# A nanobody against a Leptospira ATP-binding protein

An arginine sits on one strand of this Leptospira ATP-binding protein, a charged residue amid the largely hydrophobic side chains of a sheet. This was the surface the nanobody faced. All structures and binding outcomes here were computed, and none was measured.

Target: MRDSDESMLVKHHGGSYVMFLPTDLTSIKELRSALRNSLTENRFSAKDISQIELAADEALTNSISANVKVSSDETIICRWLIRDHKFTLWIMDYGSGLKTEKLEAMPADTKPSNLKDYISYIQKHQEKKCEILPCRGSQIPHRNIGKGLQIIQSLMDSFRIMYHCGEGKISTNPDAKNIKGSIIELGFDASKHPA

Starting nanobody: EVQLVESGGGLVQAGGSLRLSCAASGSTVSSLLVRWYRQAPGKQRELVASIFINGRTKYVDSVKGRFTISRDNAENTLYLQMNSLKPEDTAVYYCWDFRDSEGFGFYWGQGTQVTVSS

Structure prediction before any mutation:
Amino acid sequence: MRDSDESMLVKHHGGSYVMFLPTDLTSIKELRSALRNSLTENRFSAKDISQIELAADEALTNSISANVKVSSDETIICRWLIRDHKFTLWIMDYGSGLKTEKLEAMPADTKPSNLKDYISYIQKHQEKKCEILPCRGSQIPHRNIGKGLQIIQSLMDSFRIMYHCGEGKISTNPDAKNIKGSIIELGFDASKHPA
Amino acid sequence: EVQLVESGGGLVQAGGSLRLSCAASGSTVSSLLVRWYRQAPGKQRELVASIFINGRTKYVDSVKGRFTISRDNAENTLYLQMNSLKPEDTAVYYCWDFRDSEGFGFYWGQGTQVTVSS
């Protein structure tokens, strides 16, 4: 492990958090722990926290994979806000960009209503993908269920992919010039999910 | 609304030194992560050096021991001291600044040319 590749959490007043994460599978656990701590402190329910954690795991795995696919080891930047029972997370990667027009939406008649139903859905429709991803300086096989962005879309109240480009521009157009990576934005409003 | 202006570039002979500056304006919020990138003609932009809010630094291997990134929080200015310059260091150098603002904000400078002659 290199010192320059360690995660770093910066906690700001007002429910704002920034986390710098290496392109490494150990970052998934680090982000999950930081999210759980901040959401618990802000009185999110255990059910809501579990759904947010799963969505964040999938989003960060996608960002790690995107960086690896273009041989980038640039620091992944996560920011999240918790205000008035609303959670928003942004994850910035440096991959070749993800095109939302190619995302397969989860069929409406099969959308899970809770985490238990969601797990059952996944087991029934499982797609196995093996990717070689960095972990503590090694390259290891990482098996995932596939359809990670569909999982985010099904668990979150909002989901958007933006692109950061050369010259400092952020675009929602997947065909923008000079795309340098993606910014995944996801949101969850706990007031829409009564206990 | 953050504007970044690089300066300090120019023509220098191999073995020489330059100090690049990047002045930030339009915000009082401190930078969380600041970087220098460079782009040589016909090549992709590459990361050269980073400095985090806690002072930790990271460098690409080709510049380790020759370049030093630093910042002056009182002046809101980022620096790159470049020593023992080589013709391979010829590029446009850009500063990049990520700071905690509403939303997700980062900013690029316009660039400053560094040319190292043999």

Numbering is sequential along each chain, with no antibody scheme. The arginine, target R79, began with a salt bridge to binder D100 and hydrogen bonds to the CDR3 backbone. Binder aromatics covered the sheet beside it, while binder R35 and Y37 met target E74 in a loop. Each step made three swaps in the incumbent, the best design so far.

## CDR3 across the sheet

The binder bearing N54A/D100P/F104Y was predicted to engage the target far less tightly than the starting design. It had no reliable placement, so I could only infer why. Proline could not replace D100's bonds to target H12 and R79, and tyrosine added a hydroxyl where F104 had lain against target I77, W90, M92 and I183.

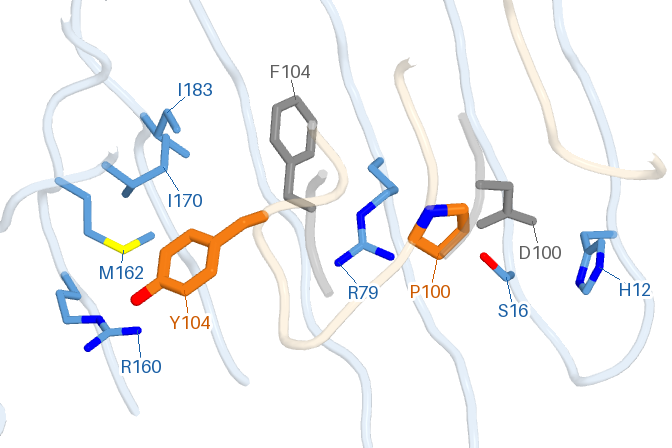
F104Y and D100P with target H12, R79 and I183, old side chains in gray, new ones in orange and target residues in blue. Here and below, any dashes link polar atoms that lie close in one sampled model; the text goes by what most predictions agree on, which may be fewer bonds.

In the next step, L32Q/E102Y/G103Y was a probable severe impairment, again without a settled pose. Glutamine put a polar group where CDR1's L32 had covered target H12, V18 and F20. Tyrosine may also have strained the turn at G103, whose backbone had bonded to target R79.

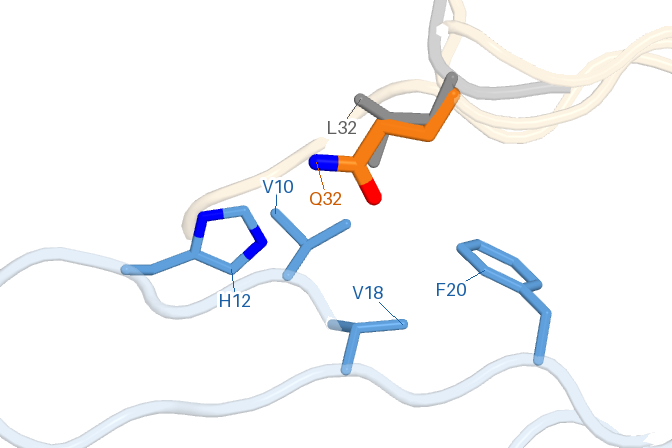
L32Q with target V10, H12, V18 and F20.

For L32F/F98Y/F106E, predicted affinity fell steeply. The pose shifted, and although F32 reached target V10 and Y98 kept its neighbours, framework W108 left target E167 and G168. E106 made hydrogen bonds to target Y94, H164 and G168 but lost I170, suggesting that polar bonds were poor payment for hydrophobic cover.

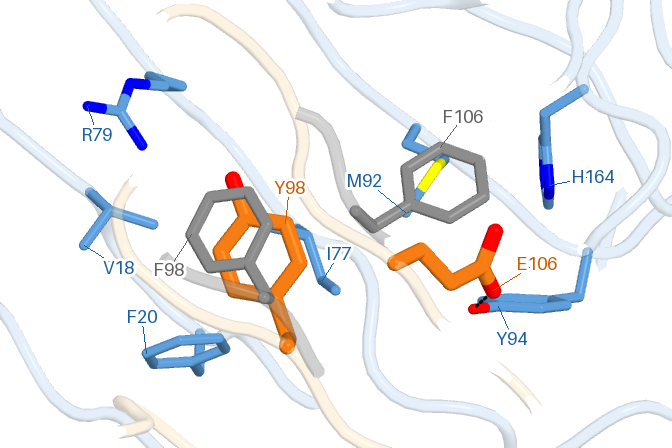
F106E and F98Y with target F20, I77, M92, Y94 and H164.

N54Y/D100W/F106H lowered predicted affinity sharply and left the pose uncertain. Tryptophan removed the charge paired with target R79, histidine made position 106 more polar, and CDR2 gained bulk beside target M8. Any of these could have contributed.

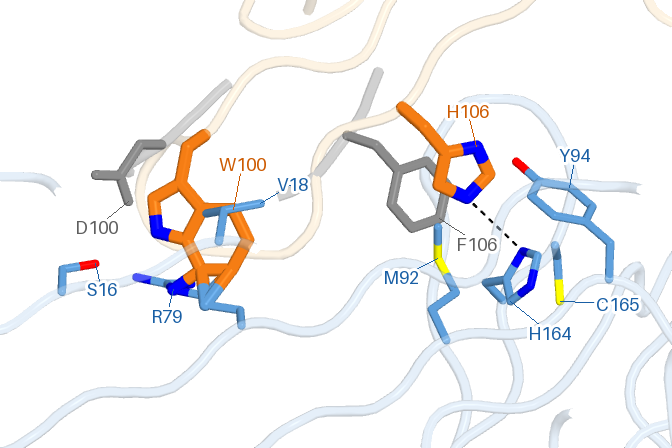
F106H and D100W with target R79, M92, Y94 and H164.

## The acidic loop and the middle of the sheet

With R35K/I53V/F98L, the binder was predicted to hold more tightly, and it became the incumbent. K35 preserved the salt bridge to target E74 and the hydrogen bond to target Y94, while V53, like its predecessor, only grazed the sheet. L98 kept target F20 and I77 but released V18, so an aromatic ring seemed dispensable there. With losses elsewhere as well as gains, the contacts did not explain the improvement.

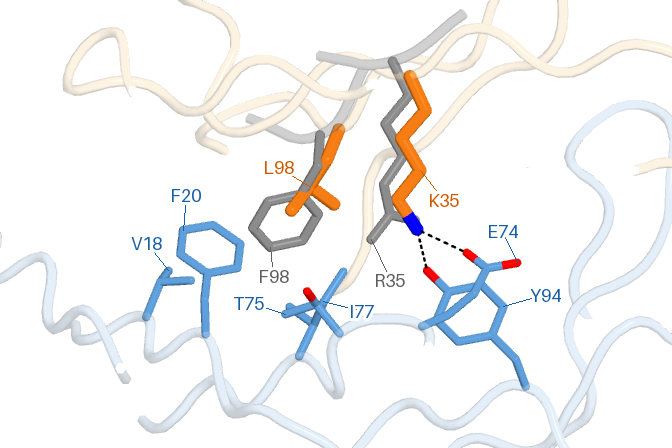
R35K and F98L with target F20, E74, I77 and Y94.

K58E/L98M/D100E came out as a probable large setback. Reversing the charge in CDR2 broke K58's salt bridge to target D5, M98 lost target F20, and framework Y37 let go of target E74. The longer E100 still paired with target R79, so keeping that bridge was not enough.

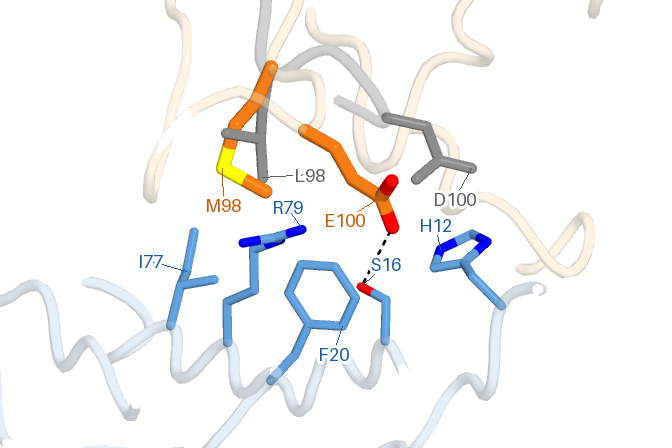
D100E and L98M with target H12, S16, F20, I77 and R79.

The affinity prediction for F52R/F104Y/F106S was far down, with no dependable pose. F52 had covered target M8 and F20, and the two CDR3 rings had shared target M92. Making all three more polar probably undermined both hydrophobic patches.

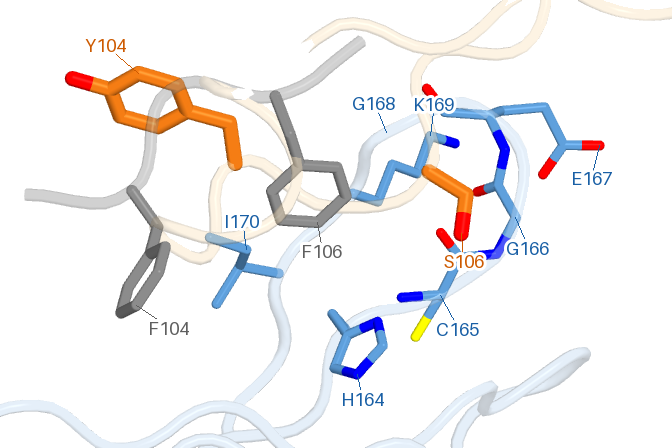
F104Y and F106S laid onto the earlier design's pose, with target H164, G168 and I170.

## Around the arginine

L98M/D100E/G103N cut modelled affinity heavily, and the binder could not be placed with certainty. The first two swaps had already lost together, this time without any charge reversal at 58. Asparagine also reduced backbone freedom at 103, where the loop had met target R79.

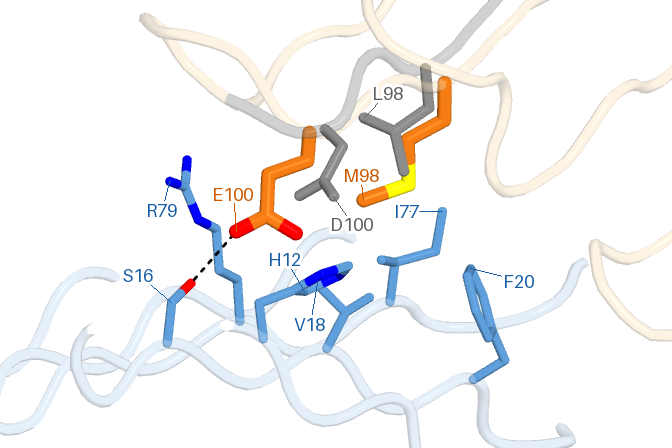
D100E and L98M with target H12, F20, I77 and R79.

The K58M/D100E/G103S binder was expected to grip far more weakly than the incumbent. S103 kept the backbone bond to target R79, but E100 merely rested on target H12, and M58 could not pair with target D5. Glutamate's extra methylene may have made it a less dependable partner than aspartate.

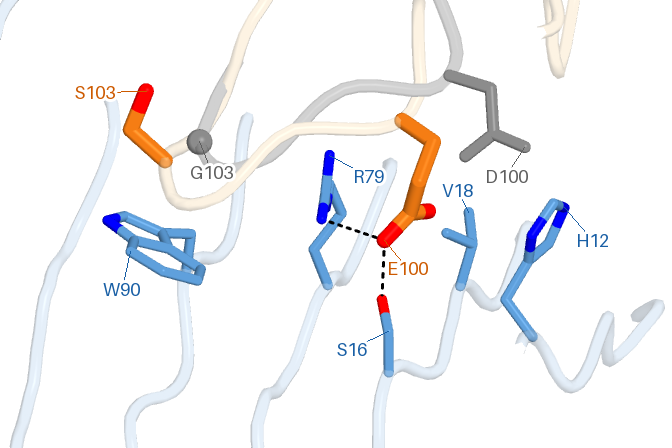
D100E and G103S with target H12, S16 and R79.

## CDR1 and the hydrophobic patches

L32W/Y59F/S101G was a probable improvement and became the incumbent. The broad W32 ring lay against target H12, where leucine had touched V18. G101 kept the backbone bond to target R79, which needed no side chain, and F59 only brushed target D3. Binder L33 reached target I77, and binder Q44 and K64 bonded to target K180 and D3, so no single swap could take the credit.

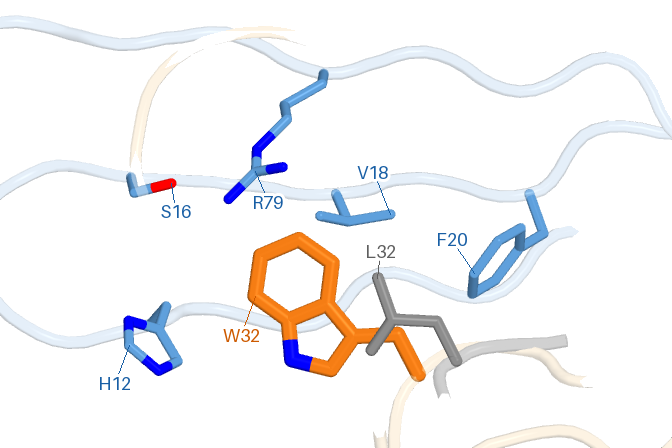
L32W with target H12, V18, F20 and R79.

For W32L/K35R/G105Q, the computed affinity dropped a long way. R35 made the same bonds as lysine, and Q105 found no steady partner. L32 moved back from target H12 to V18, and binder L33 lost target I77, making the missing tryptophan a plausible cause.

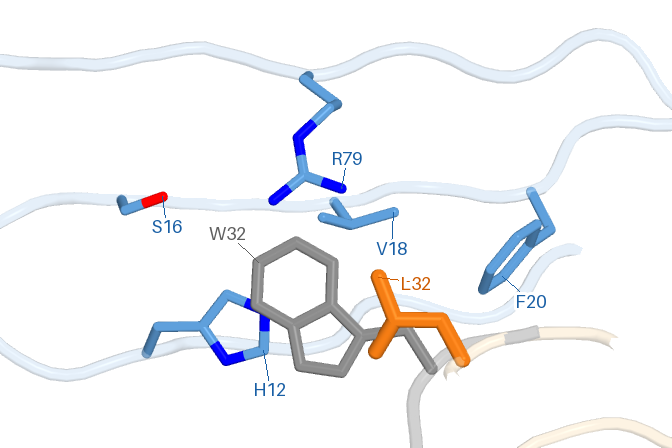
W32L with target H12, V18 and F20.

L33A/F104L/F106L greatly reduced predicted affinity and gave no trustworthy pose. Alanine withdrew cover from target F20 and I77 just as both CDR3 rings around target M92 became smaller. The combined loss of hydrophobic bulk may have been too much, though the swaps could not be judged separately.

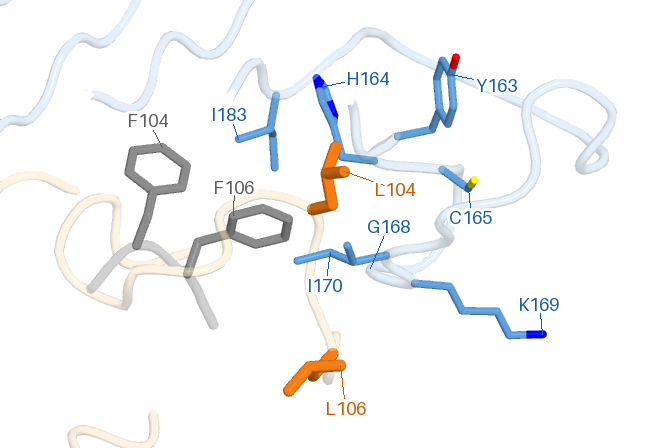
F104L and F106L laid onto the earlier design's pose, with target H164, I170 and I183.

Carrying W32L/L33I/L98V, the binder was modelled as much weaker than the incumbent. L32 again gave up target H12, I33 hardly reached target I77, and V98 turned to target M92. The beta-branched replacements apparently covered target F20 and I77 less well than the two leucines had.

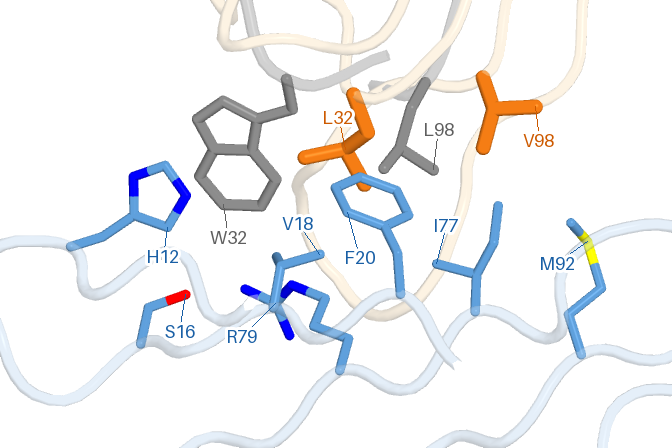
W32L and L98V with target H12, F20, I77 and M92.

F52V/R99N/E102P was probably a major impairment, and its pose was unresolved. Valine offered less surface than the ring that had spanned target M8, F20 and T75. Proline removed E102's salt bridge to target R83 and stiffened a loop that had also bonded to target R79 through R99's backbone.

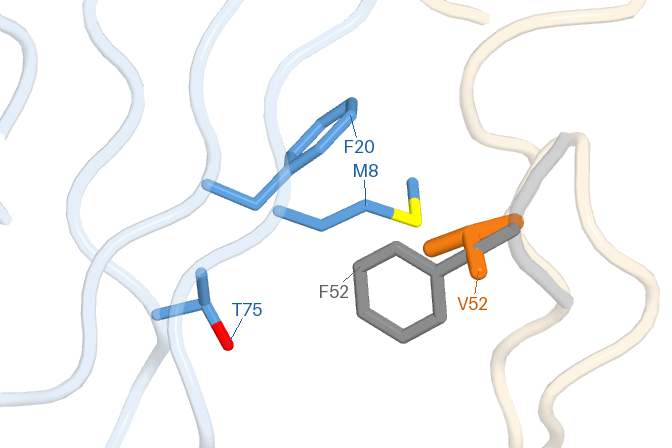
F52V with target M8, F20 and T75.

## The CDR3 turn and CDR2

With D100G/G103A/F104Y, predicted affinity plunged and no firm pose emerged. D100 had only skimmed target H12 and R79 in this incumbent, so lost contacts there explained little. A methyl group in the turn at 103, or a hydroxyl in the hydrophobic patch at 104, may have mattered more.

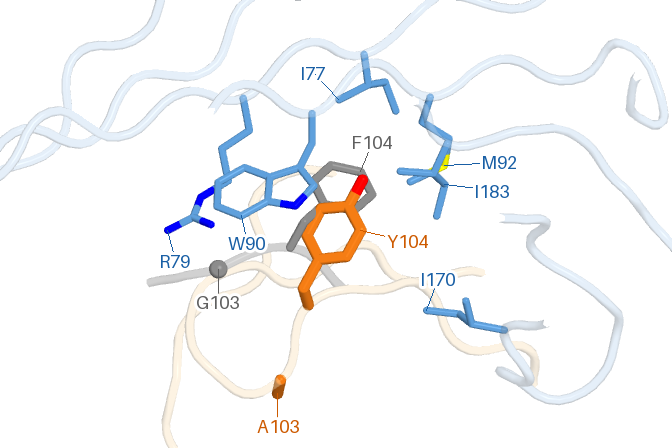
F104Y and G103A with target R79, W90, M92 and I183.

V29S/F104L/G105N raised predicted affinity and took over as the incumbent. Neither S29 nor N105 touched the target steadily. L104 gave up target I77 but kept R79, W90, M92 and I183, while binder F106 gained target I183 and binder V53 gained V10. Leucine at 104 had lost alongside L33A/F106L, so it perhaps fitted only while those positions stayed bulky.

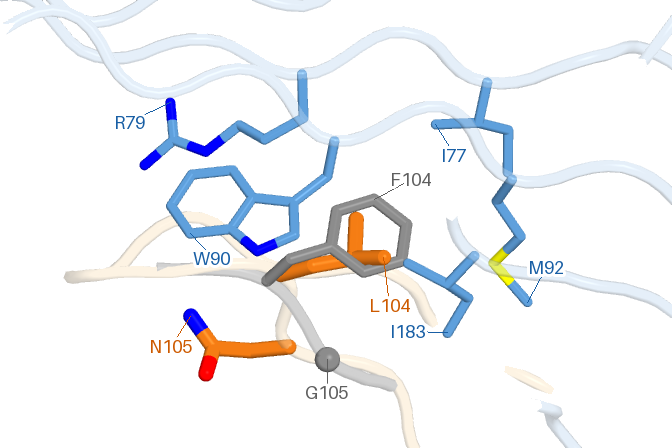
F104L and G105N with target I77, R79, W90, M92 and I183.

The binder with L33F/R56Y/G101L was predicted to engage far less tightly, and its placement was doubtful. All three swaps added rigid or bulky groups: at 33 against target F20, at 56 against target M8, and at 101 beside target R79. Crowding was a reasonable guess.

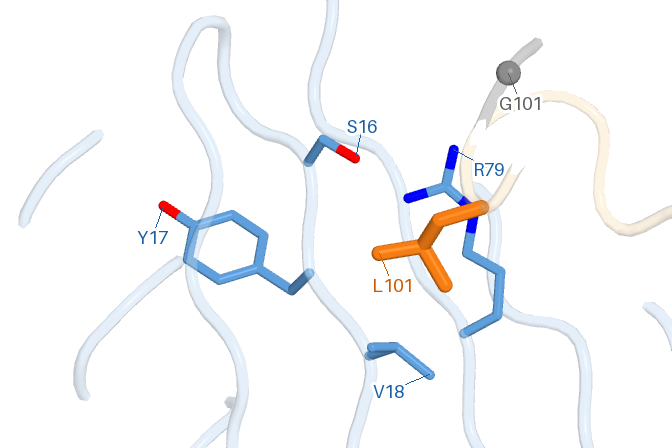
G101L laid onto the earlier design's pose, with target S16, Y17, V18 and R79.

K58R/E102N/F106N registered as a probable heavy loss, without a credible pose. K58 had made only a glancing contact with target T75. The likelier costs were E102's salt bridge to target R83 and F106's cover of target M92, I170 and I183.

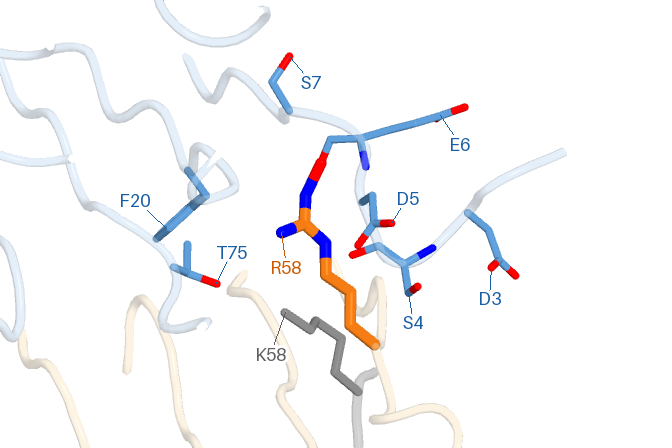
K58R with target D5, E6 and T75.

## The whole interface

The best design combined R35K/I53V/F98L, L32W/Y59F/S101G and V29S/F104L/G105N. Its predicted binding was far better than the start's, and its interface was modelled with confidence.

Final nanobody: EVQLVESGGGLVQAGGSLRLSCAASGSTSSSWLVKWYRQAPGKQRELVASIFVNGRTKFVDSVKGRFTISRDNAENTLYLQMNSLKPEDTAVYYCWDLRDGEGLNFYWGQGTQVTVSS

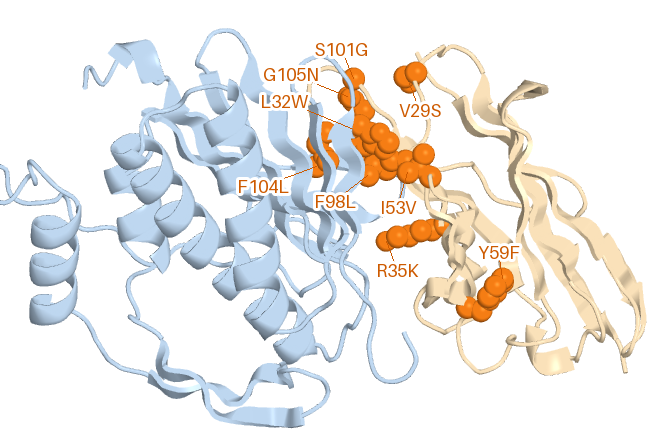
The final complex, with the target pale blue, the binder pale orange and side chains that differ from the start as orange spheres.

No swap was tested alone, so these preferences are inferences. The predictions favored hydrophobic cover across the sheet: binder L33 and L98 over target F20, F52 over target M8 and F20, and W96 and L98 on target I77. Tryptophan suited position 32, finally resting on target V18 and R79. Around target M92 and I183, they favored leucine or phenylalanine at 104 beside phenylalanine at 106.

At target R79, they favored aspartate at binder 100, with backbone bonds from a small residue at 101 and glycine at 103. Binder E102 supplied an acid for target R83, and a basic residue at 35 joined Y37 in holding target E74.

The predictions argued against designs with tyrosine at 104, polar residues at 106, replacements for D100, G103 or F52, or several hydrophobic side chains trimmed at once.